Reading an antibody interface with a DUF1349 protein

The target was a DUF1349 domain-containing protein from Bacteroidota, possibly just one domain of it. Its sequence: MESLNPCSIVEGNNSFQLNANANTDFICKYEEYVKDSASFYYQTKKGDFTMLAKLTSMGGNAFDAAFLMVRQDTRKWIKLAVELGVDQSYNVVSVITDPWSDDANGELLDGNCCWLRISRKNNFFGLHYSLDGKKWRFVRAFGMEMNASISVGFGIQSPKGDNCKGIIEEFSLSNQPVDNFRNGN

The starting binder was an antibody Fv with heavy and light variable domains: VH: EVQLLESGPELVRLGASVKVSCKASGYTFIFVNIYWVKQSHGKSLEWIGYISYSLLLTSYNQKFKGKATLTVDKSSSTAFMHLNSLTSEDSAVYYCARSEYDVETKKTYFYWGQGTSVTVSS VL: DIVMTQAAPSVPVTPGESVSISCRSSKSLDPSDPLSYLYWFLQRPGQSPQLLIYRFSNRGSGVPDRFSGSGSGTAFTLRISKVEAEDVGVYYCMQDNGETVTFGGGTKLDVK

A model of the two together, with the target as the first chain:
Amino acid sequence: MESLNPCSIVEGNNSFQLNANANTDFICKYEEYVKDSASFYYQTKKGDFTMLAKLTSMGGNAFDAAFLMVRQDTRKWIKLAVELGVDQSYNVVSVITDPWSDDANGELLDGNCCWLRISRKNNFFGLHYSLDGKKWRFVRAFGMEMNASISVGFGIQSPKGDNCKGIIEEFSLSNQPVDNFRNGN
Amino acid sequence: EVQLLESGPELVRLGASVKVSCKASGYTFIFVNIYWVKQSHGKSLEWIGYISYSLLLTSYNQKFKGKATLTVDKSSSTAFMHLNSLTSEDSAVYYCARSEYDVETKKTYFYWGQGTSVTVSS
Amino acid sequence: DIVMTQAAPSVPVTPGESVSISCRSSKSLDPSDPLSYLYWFLQRPGQSPQLLIYRFSNRGSGVPDRFSGSGSGTAFTLRISKVEAEDVGVYYCMQDNGETVTFGGGTKLDVK
């Protein structure tokens, strides 16, 4: 694996534990507001895939998040996160950037942990989450023109804070896209 | 099945260095840690350090910092331990060991090499 | 650093009896922590160690049912029911918390 903006990281037997650097984010809001400073650990993946992991975010500041990411360059990427809201509750948040970020709060989580999945079939992408690692729920599906070989992996951010600890468990990357992006089955 | 083959026995002089290799065969998972362990004759197992295969992150027992250096050559699936400035206290059997986590089966496998005898002579 | 202590350097046992081997940690180990692993290994005479138990209580592949691991906090136990002559050797506990690794001093099982 390679890194963009590396942070403190520990590799366990089935997990990675990250601690975000201060004031770090990936976002392209408008011309004067572009952040490309969050930590991203990745491998190059050619063709179709499904990437998934169990993510736990242990941040205390709004927008602290652990995430999965698919990235071509600074202005072309997908981020799917367990993110702390201003109300101190966690949400599944998706951000699609091409070249401006389109972000959405999705499902409110009972805790700080869920499974996230990003699947690619050609230039079509599906985003899903799961509360048990077995039943997958729809977040978004969309077309996005990306290179055949792109960076895929996980990361951590603390946009307004000094740090955020996160745990990435059971990370997997396969060559098989999800059969039905709409319902996640 | 992973098999670990360590390099053969070493007889080395005081103050010299030695490099022990540990070659893996078989399937490699993303979660792979390579441990190095010292066992002096008649003594217990003592951890030297480990290196992660995916990120090449190292962690050392404080006792062995500056003594041992751990590396991996991914192209040959071989891990190395370099010991410098050898003394009689370094005479021991050195094991490599490898933990692997299979995400699909959710099982951990833990394999040991056959051990490399290092003898430091005056 | 976490110190692992096996207070009994040896334990005698008769084949067919059950035995427990104890291991204590200087700090609490949390089985729910994905970085925290407790292992048990057997080193038979003249051999490399072999895995018995990983992650506190899971048997390694091919390990007989007579081996079981238990415990939490600072106290851990390897139980061997109906000991067989082939179970002779030194038993080590080991903790791995993702940063440091520590072995216990070992407990020799002296099968009579």
């Amino acid at each position: 694996m390679e890194s963009l903006n590396p942070c403190s990281i520990v590799e366990g037997n089935n997990s990675f534990q990250l601690n975000a650097n201060a004031n770090t984010d990936f976002i392209c809001k408008y011309e004067e507001y572009v952040k490309d400073s969050a930590s991203f650990y990745y491998q190059t993946k050619k063709g179709d895939f499904t990437m998934l992991a169990k993510l736990t975010s242990m941040g205390g500041n709004a927008f602290d998040a652990a995430f999965l990411m698919v990235r071509q360059d600074t202005r072309k990427w997908i981020k799917l996160a367990v993110e702390l809201g201003v109300d101190q509750s966690y949400n599944v948040v998706s951000v699609i950037t091409d070249p401006w970020s389109d972000d959405a709060n999705g499902e409110l989580l009972d805790g700080n942990c869920c499974w996230l999945r990003i699947s690619r079939k050609n230039n079509f992408f599906g985003l899903h989450y799961s509360l048990d690692g077995k039943k997958w729920r729809f977040v978004r599906a969309f077309g996005m023109e990306m290179n055949a070989s792109i960076s895929v992996g996980f990361g951590i951010q603390s946009p307004k804070g000094d740090n955020c600890k996160g745990i990435i468990e059971e990370f997997s990357l396969s060559n098989q896209p999800v059969d039905n992006f709409r319902n996640g089955n | 099945e992973v098999q670990l083959l360590e390099s053969g026995p070493e007889l080395v002089r005081l103050g010299a260095s030695v490099k022990v290799s540990c070659k893996a065969s078989g399937y490699t998972f993303i979660f792979v840690n390579i441990y190095w362990v010292k066992q002096s004759h008649g003594k217990s197992l003592e951890w030297i350090g480990y290196i992660s295969y995916s990120l090449l992150l190292t962690s050392y027992n404080q006792k062995f910092k500056g003594k041992a250096t751990l590396t991996v050559d991914k192209s040959s699936s071989t891990a190395f331990m370099h010991l410098n400035s050898l003394t009689s206290e370094d005479s021991a059997v050195y094991y490599c060991a490898r933990s692997e986590y299979d995400v699909e089966t959710k099982k951990t496998y833990f394999y040991w090499g056959q051990g490399t005898s290092v003898t430091v002579s005056s | 650093d976490i110190v692992m202590t096996q207070a009994a350097p040896s334990v005698p046992v008769t084949p067919g009896e059950s035995v427990s081997i104890s291991c204590r940690s200087s700090k609490s180990l949390d089985p729910s922590d994905p970085l925290s692993y407790l292992y048990w290994f057997l080193q038979r005479p003249g051999q490399s160690p072999q895995l018995l138990i990983y992650r506190f209580s899971n048997r390694g592949s091919g390990v007989p049912d007579r081996f079981s691991g238990s415990g939490s906090g600072t106290a851990f136990t390897l139980r061997i029911s109906k000991v067989e002559a082939e179970d002779v050797g030194v038993y080590y506990c080991m903790q791995d918390n993702g940063e440091t690794v520590t072995f216990g001093g070992g407990t020799k099982l002296d099968v009579k």

The site joined target strand residues, including I9, V10, E11, F16 and Y41, with loop residues M1, G12 to N14, E170 and F171. Numbering runs sequentially along each chain and follows no antibody scheme. All structures and binding changes here came from computation, and none was confirmed by experiment. Each variant was built on, and compared with, the best design so far.

The first variant changed heavy S to T at position 52 in CDR-H2, where serine lay against target E11 and hydrogen-bonded to it. The predicted effect was positive, and the mutation was kept. Threonine preserved both contacts, and light D96 gained a hydrogen bond to target N13. The added methyl group may have steadied the hydroxyl beside the glutamate.

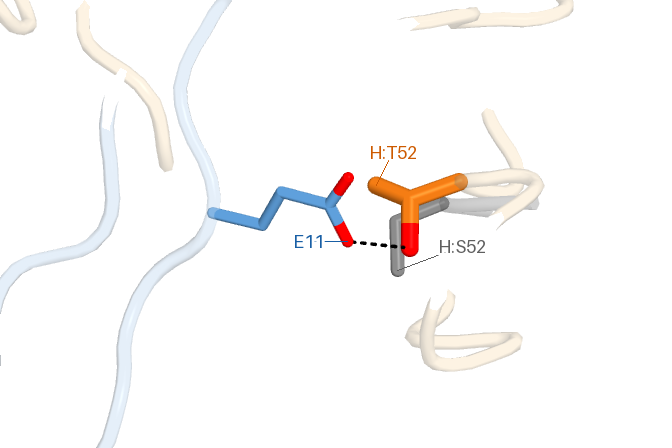
Heavy S to T at position 52 beside target E11, with the old side chain gray, the new one orange and target residues blue. Only one of the repeated predictions is pictured each time, with dashes for its possible hydrogen bonds; the text goes by what most predictions agree on, which may be fewer bonds.

Heavy T to S at position 105 altered a CDR-H3 residue with no steady target contact. Predicted affinity was essentially unchanged, so threonine stayed. Serine made no lasting contact either, suggesting that the methyl group mattered little here.

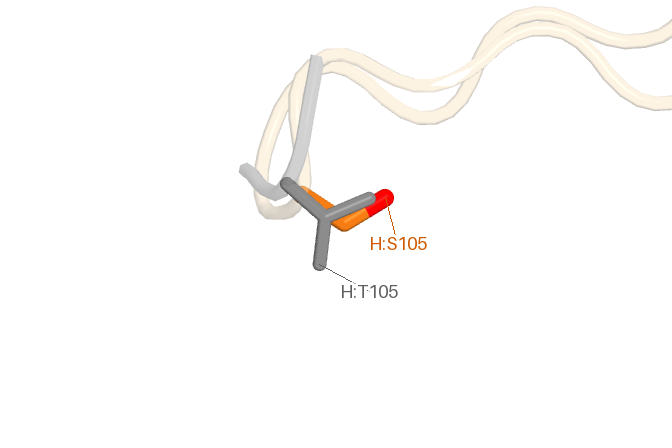
Heavy T to S at position 105, with no target residue near enough to draw.

Also in CDR-H3, heavy S to D at position 99 replaced a hydrogen-bonding partner of target N13. The calculation strongly disfavored it, and it was dropped. No reliable pose emerged, leaving the new contacts unknown. A carboxylate may have been costly to bury near this acidic site.

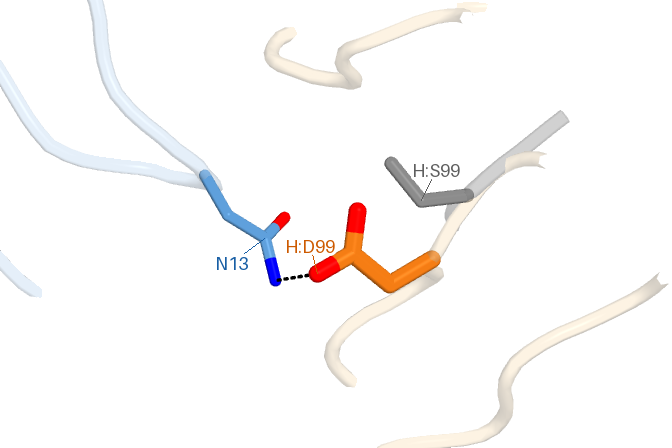
Heavy S to D at position 99, shown with target N13.

Another variant paired heavy S to Q at position 99 with light Y to N at position 39 in CDR-L1. Both original residues hydrogen-bonded to target N13. The pair was predicted to diminish binding and was set aside. Glutamine still bonded to N13 and leaned against it, but the shorter light N39 had no steady contact. Either the missing tyrosine or crowding by glutamine could have been responsible.

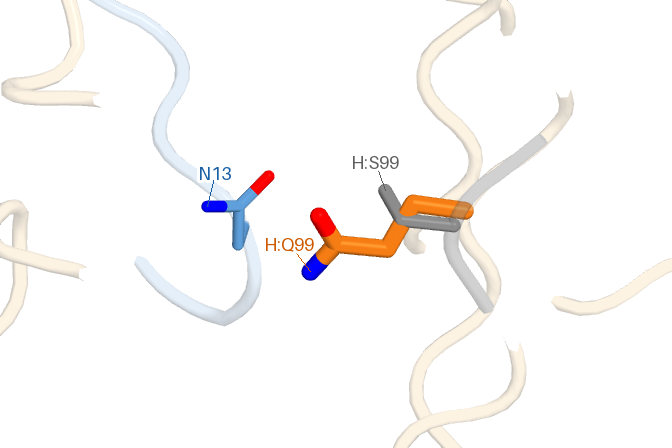
Heavy S to Q at position 99, shown with target N13.

Light Y to S at position 37 came with light Y to E's counterpart in CDR-L3 left aside: the second mutation was light D to E at position 96. The tyrosine had rested against target N13, and the aspartate had hydrogen-bonded to it. Predicted binding stayed about level, and neither mutation was adopted. Glutamate kept the bond, serine only grazed N13, and heavy Y35 and S99 lost their bonds to it. A new contact between heavy V103 and target S172 may have offered some compensation.

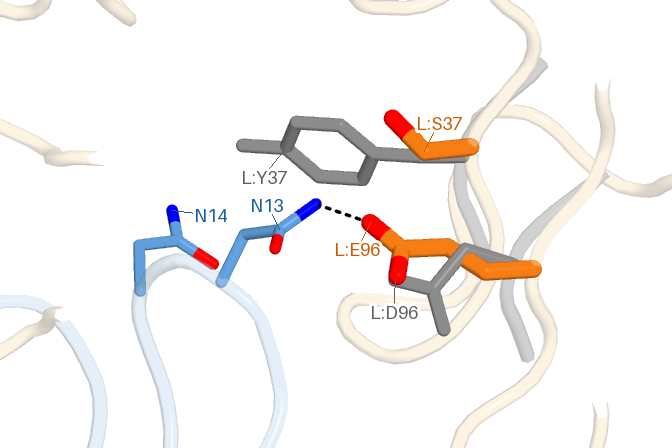
Light Y to S at position 37 and D to E at position 96, with target N13 and N14.

Heavy F to S at position 29 in CDR-H1 accompanied light G to A at position 98 in CDR-L3. The phenylalanine had no steady target contact, while the glycine brushed target V10 and E11. This brought a predicted gain, and both were carried forward. Serine remained out of contact, and alanine lightly touched target V10, E11 and G12. Heavy I30 reached target F16, heavy V103 reached target S172, and light P34 made a backbone hydrogen bond to target S15, although light D96 lost its bond to target N13. The loops may have settled differently, but neither mutation could be credited separately.

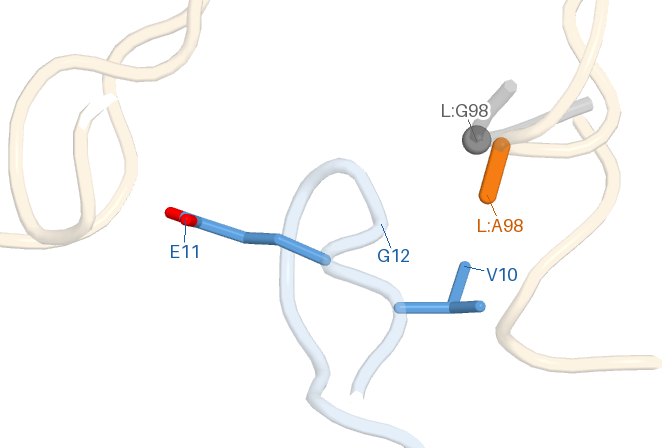
Light G to A at position 98, with target V10, E11 and G12.

Light R to K at position 55 in CDR-L2 exchanged a residue that only skimmed target N14 and E170. The calculation showed no clear preference, so arginine remained. Lysine had no steady contact, and the bond from light P34 to target S15 disappeared. Both side chains are positive, which may have made them interchangeable at the rim.

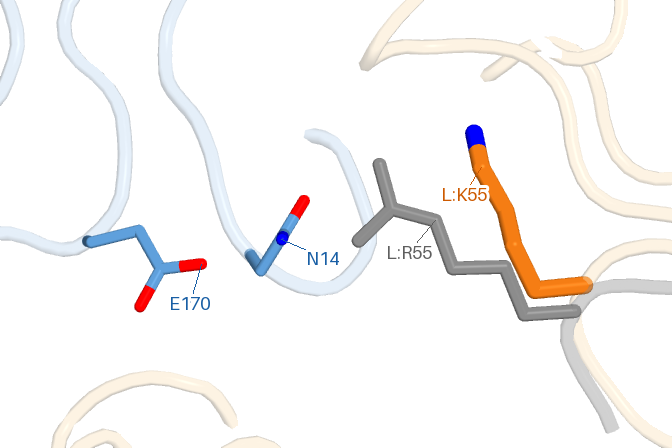
Light R to K at position 55, with target N14 and E170.

Light Y to H at position 37 swapped the ring lying against target N13. Predicted affinity fell, and tyrosine was retained. Histidine still lay against N13, and heavy S54 gained contact with target M1. These contacts did not explain the loss, especially as serine had been tolerated here alongside light E96.

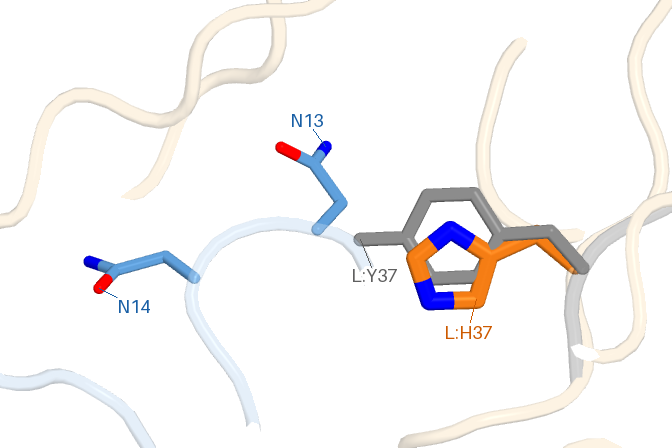
Light Y to H at position 37, with target N13 and N14.

Heavy F to V at position 31 in CDR-H1 was combined with heavy S to T at position 99. The phenylalanine had nestled among target N13, N14, S15, F16 and F171, while the serine by now only grazed N13. The predicted effect was strongly negative, and the pair was discarded. Threonine hydrogen-bonded to N13, but valine had no steady contact. Heavy I30 lost its hold on target F16 and F171, and heavy Y101 its bond to target E170. Removing the ring plausibly unsettled the interface, though threonine's share was unresolved.

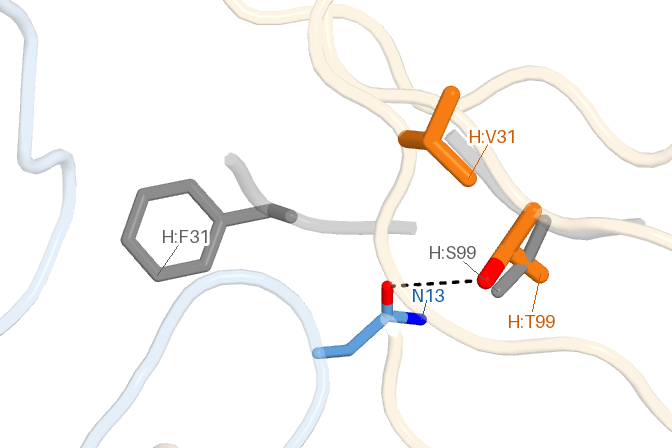
Heavy F to V at position 31 and S to T at position 99 near target N13, with the old binder overlaid on the new pose.

Heavy F to S at position 31 replaced that same ring, together with heavy V to H at position 103 in CDR-H3, where valine contacted target E170 and S172. A large predicted loss followed, and neither was kept. Histidine preserved those contacts and added a hydrogen bond to the backbone of target F171, but serine only skimmed the ring's former surroundings. Both variants lacking heavy F31 thus hinted that this hollow needed bulk, although neither tested it alone.

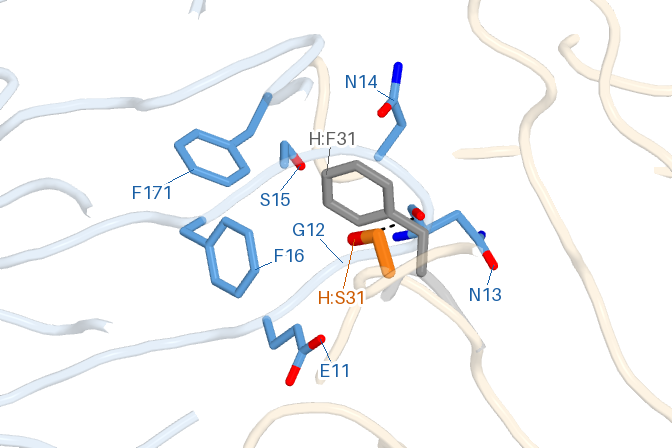
Heavy F to S at position 31, with target E11 through F16 and F171.

Heavy I to Y at position 30 in CDR-H1 came with heavy L to I at position 55 in CDR-H2. The original isoleucine touched target F16 and F171, and the leucine spanned target M1, I9, F16 and Y41. The calculation disfavored the combination, so it was dropped. Tyrosine contacted target Q43, F171 and L173, while the new isoleucine retained only I9. Both positions had let go of F16, suggesting that shape mattered as well as hydrophobicity.

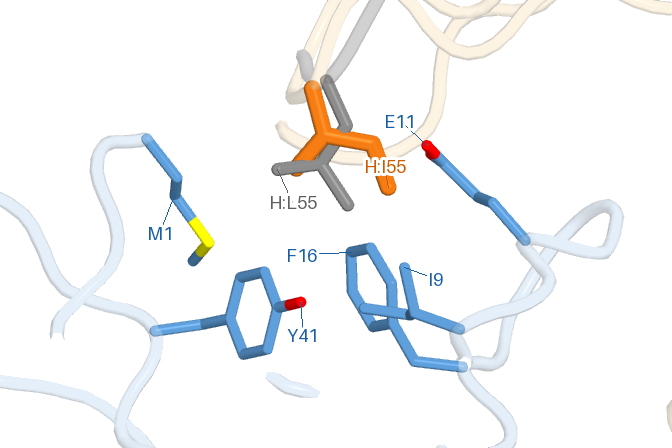
Heavy L to I at position 55, with target M1, I9, E11, F16 and Y41.

Heavy Y to S at position 101 changed a CDR-H3 residue that lay against target N14 and E170 and hydrogen-bonded to E170. Predicted affinity fell sharply, and tyrosine stayed. Serine touched N14 and bonded to the backbone of target N13, but lost E170. Its hydroxyl apparently could not replace the ring's reach and surface.

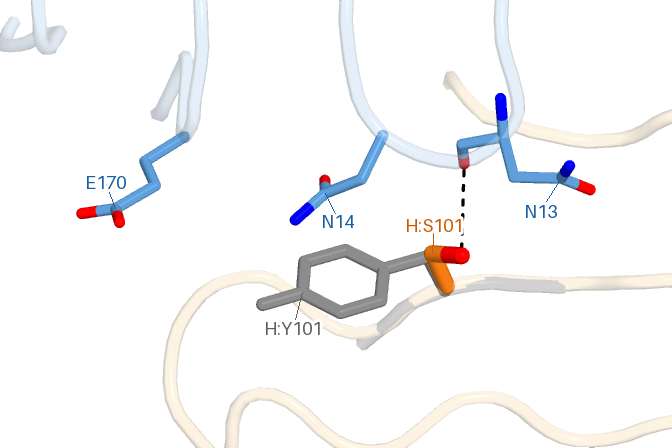
Heavy Y to S at position 101, with target N13, N14 and E170.

Heavy N to K at position 33 in CDR-H1 was paired with heavy T to S at position 105. The asparagine was then hydrogen-bonding to target N13, and the threonine had no steady contact. The pair was predicted to boost binding, and both were kept. Lysine lay along target G12 and bonded to the backbone of target E11, while serine stayed out of contact. Since the serine mutation alone had been neutral earlier, lysine was the likelier contributor, perhaps through its reach and positive charge.

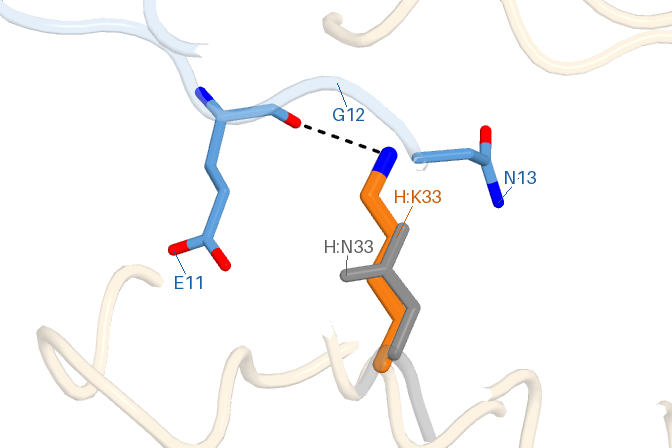
Heavy N to K at position 33, with target E11, G12 and N13.

Heavy I to A at position 30 shortened the side chain resting on target F16 and F171. The predicted effect was negative, so isoleucine remained. Alanine made only glancing contact with these rings and target E11, probably leaving hydrophobic surface uncovered.

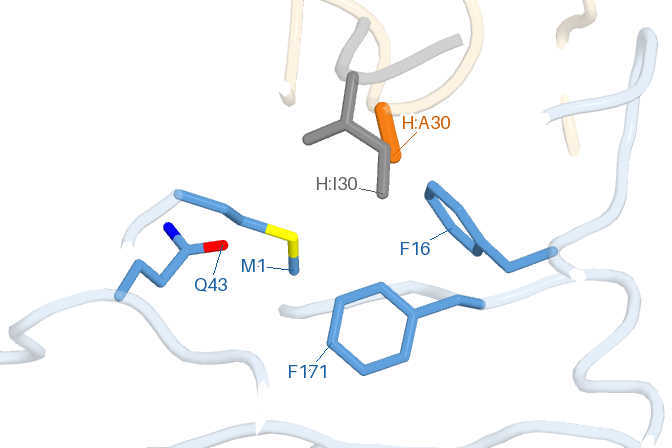
Heavy I to A at position 30, with target M1, F16, Q43 and F171.

Heavy S to N at position 54 in CDR-H2 altered a residue whose backbone hydrogen-bonded to that of target M1. Predicted binding hardly moved, and serine was retained. Asparagine only brushed M1, and heavy L55 lost target I9 while light A98 gained firmer contact with target V10. These shifts may have offset each other.

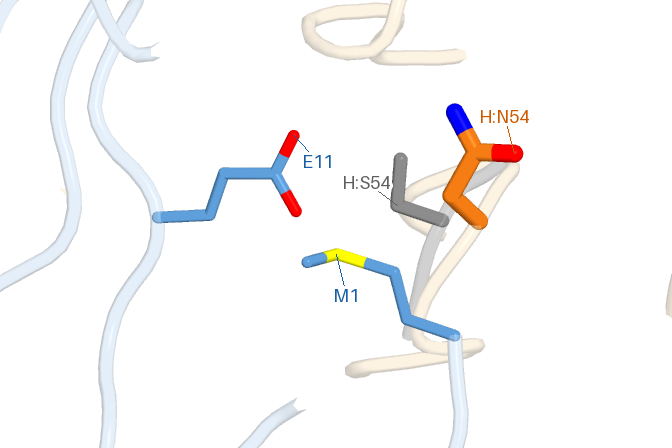
Heavy S to N at position 54, with target M1 and E11.

The best design overall carried heavy S29, K33, T52 and S105 with light A98. It had a confidently modelled interface and a large predicted gain over the start. Its sequence: VH: EVQLLESGPELVRLGASVKVSCKASGYTSIFVKIYWVKQSHGKSLEWIGYITYSLLLTSYNQKFKGKATLTVDKSSSTAFMHLNSLTSEDSAVYYCARSEYDVESKKTYFYWGQGTSVTVSS VL: DIVMTQAAPSVPVTPGESVSISCRSSKSLDPSDPLSYLYWFLQRPGQSPQLLIYRFSNRGSGVPDRFSGSGSGTAFTLRISKVEAEDVGVYYCMQDNAETVTFGGGTKLDVK

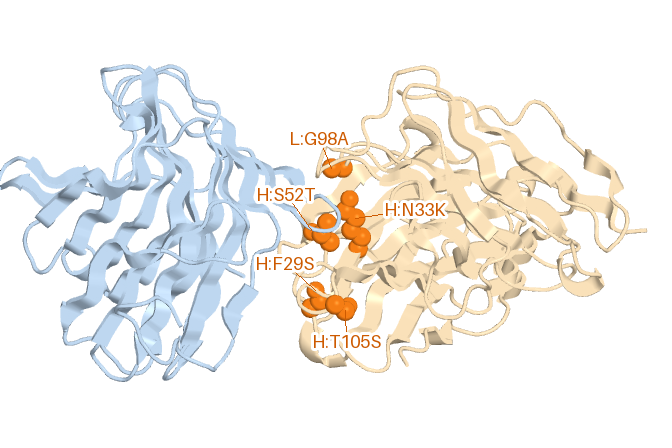
The final complex, with the target pale blue, the binder pale orange and side chains that differ from the start as orange spheres.

For this target, the predictions favored well-fitted hydrophobic side chains around target F16 and F171: isoleucine at heavy 30 and, on evidence from paired mutations, phenylalanine at heavy 31 and leucine at heavy 55. Target E170 was best served by tyrosine at heavy 101, alongside a salt bridge from heavy K106. Near target E11, they favored threonine at heavy 52 and probably lysine at heavy 33. Around target N13, they supported keeping small, neutral heavy S99 and the light tyrosines at 37 and 39. Heavy 54 and 105 and light 55 tolerated conservative changes. The calculations argued against aspartate at heavy 99, histidine at light 37, and shrinking heavy 30, 31 or 101, even when a new hydrogen bond appeared in exchange.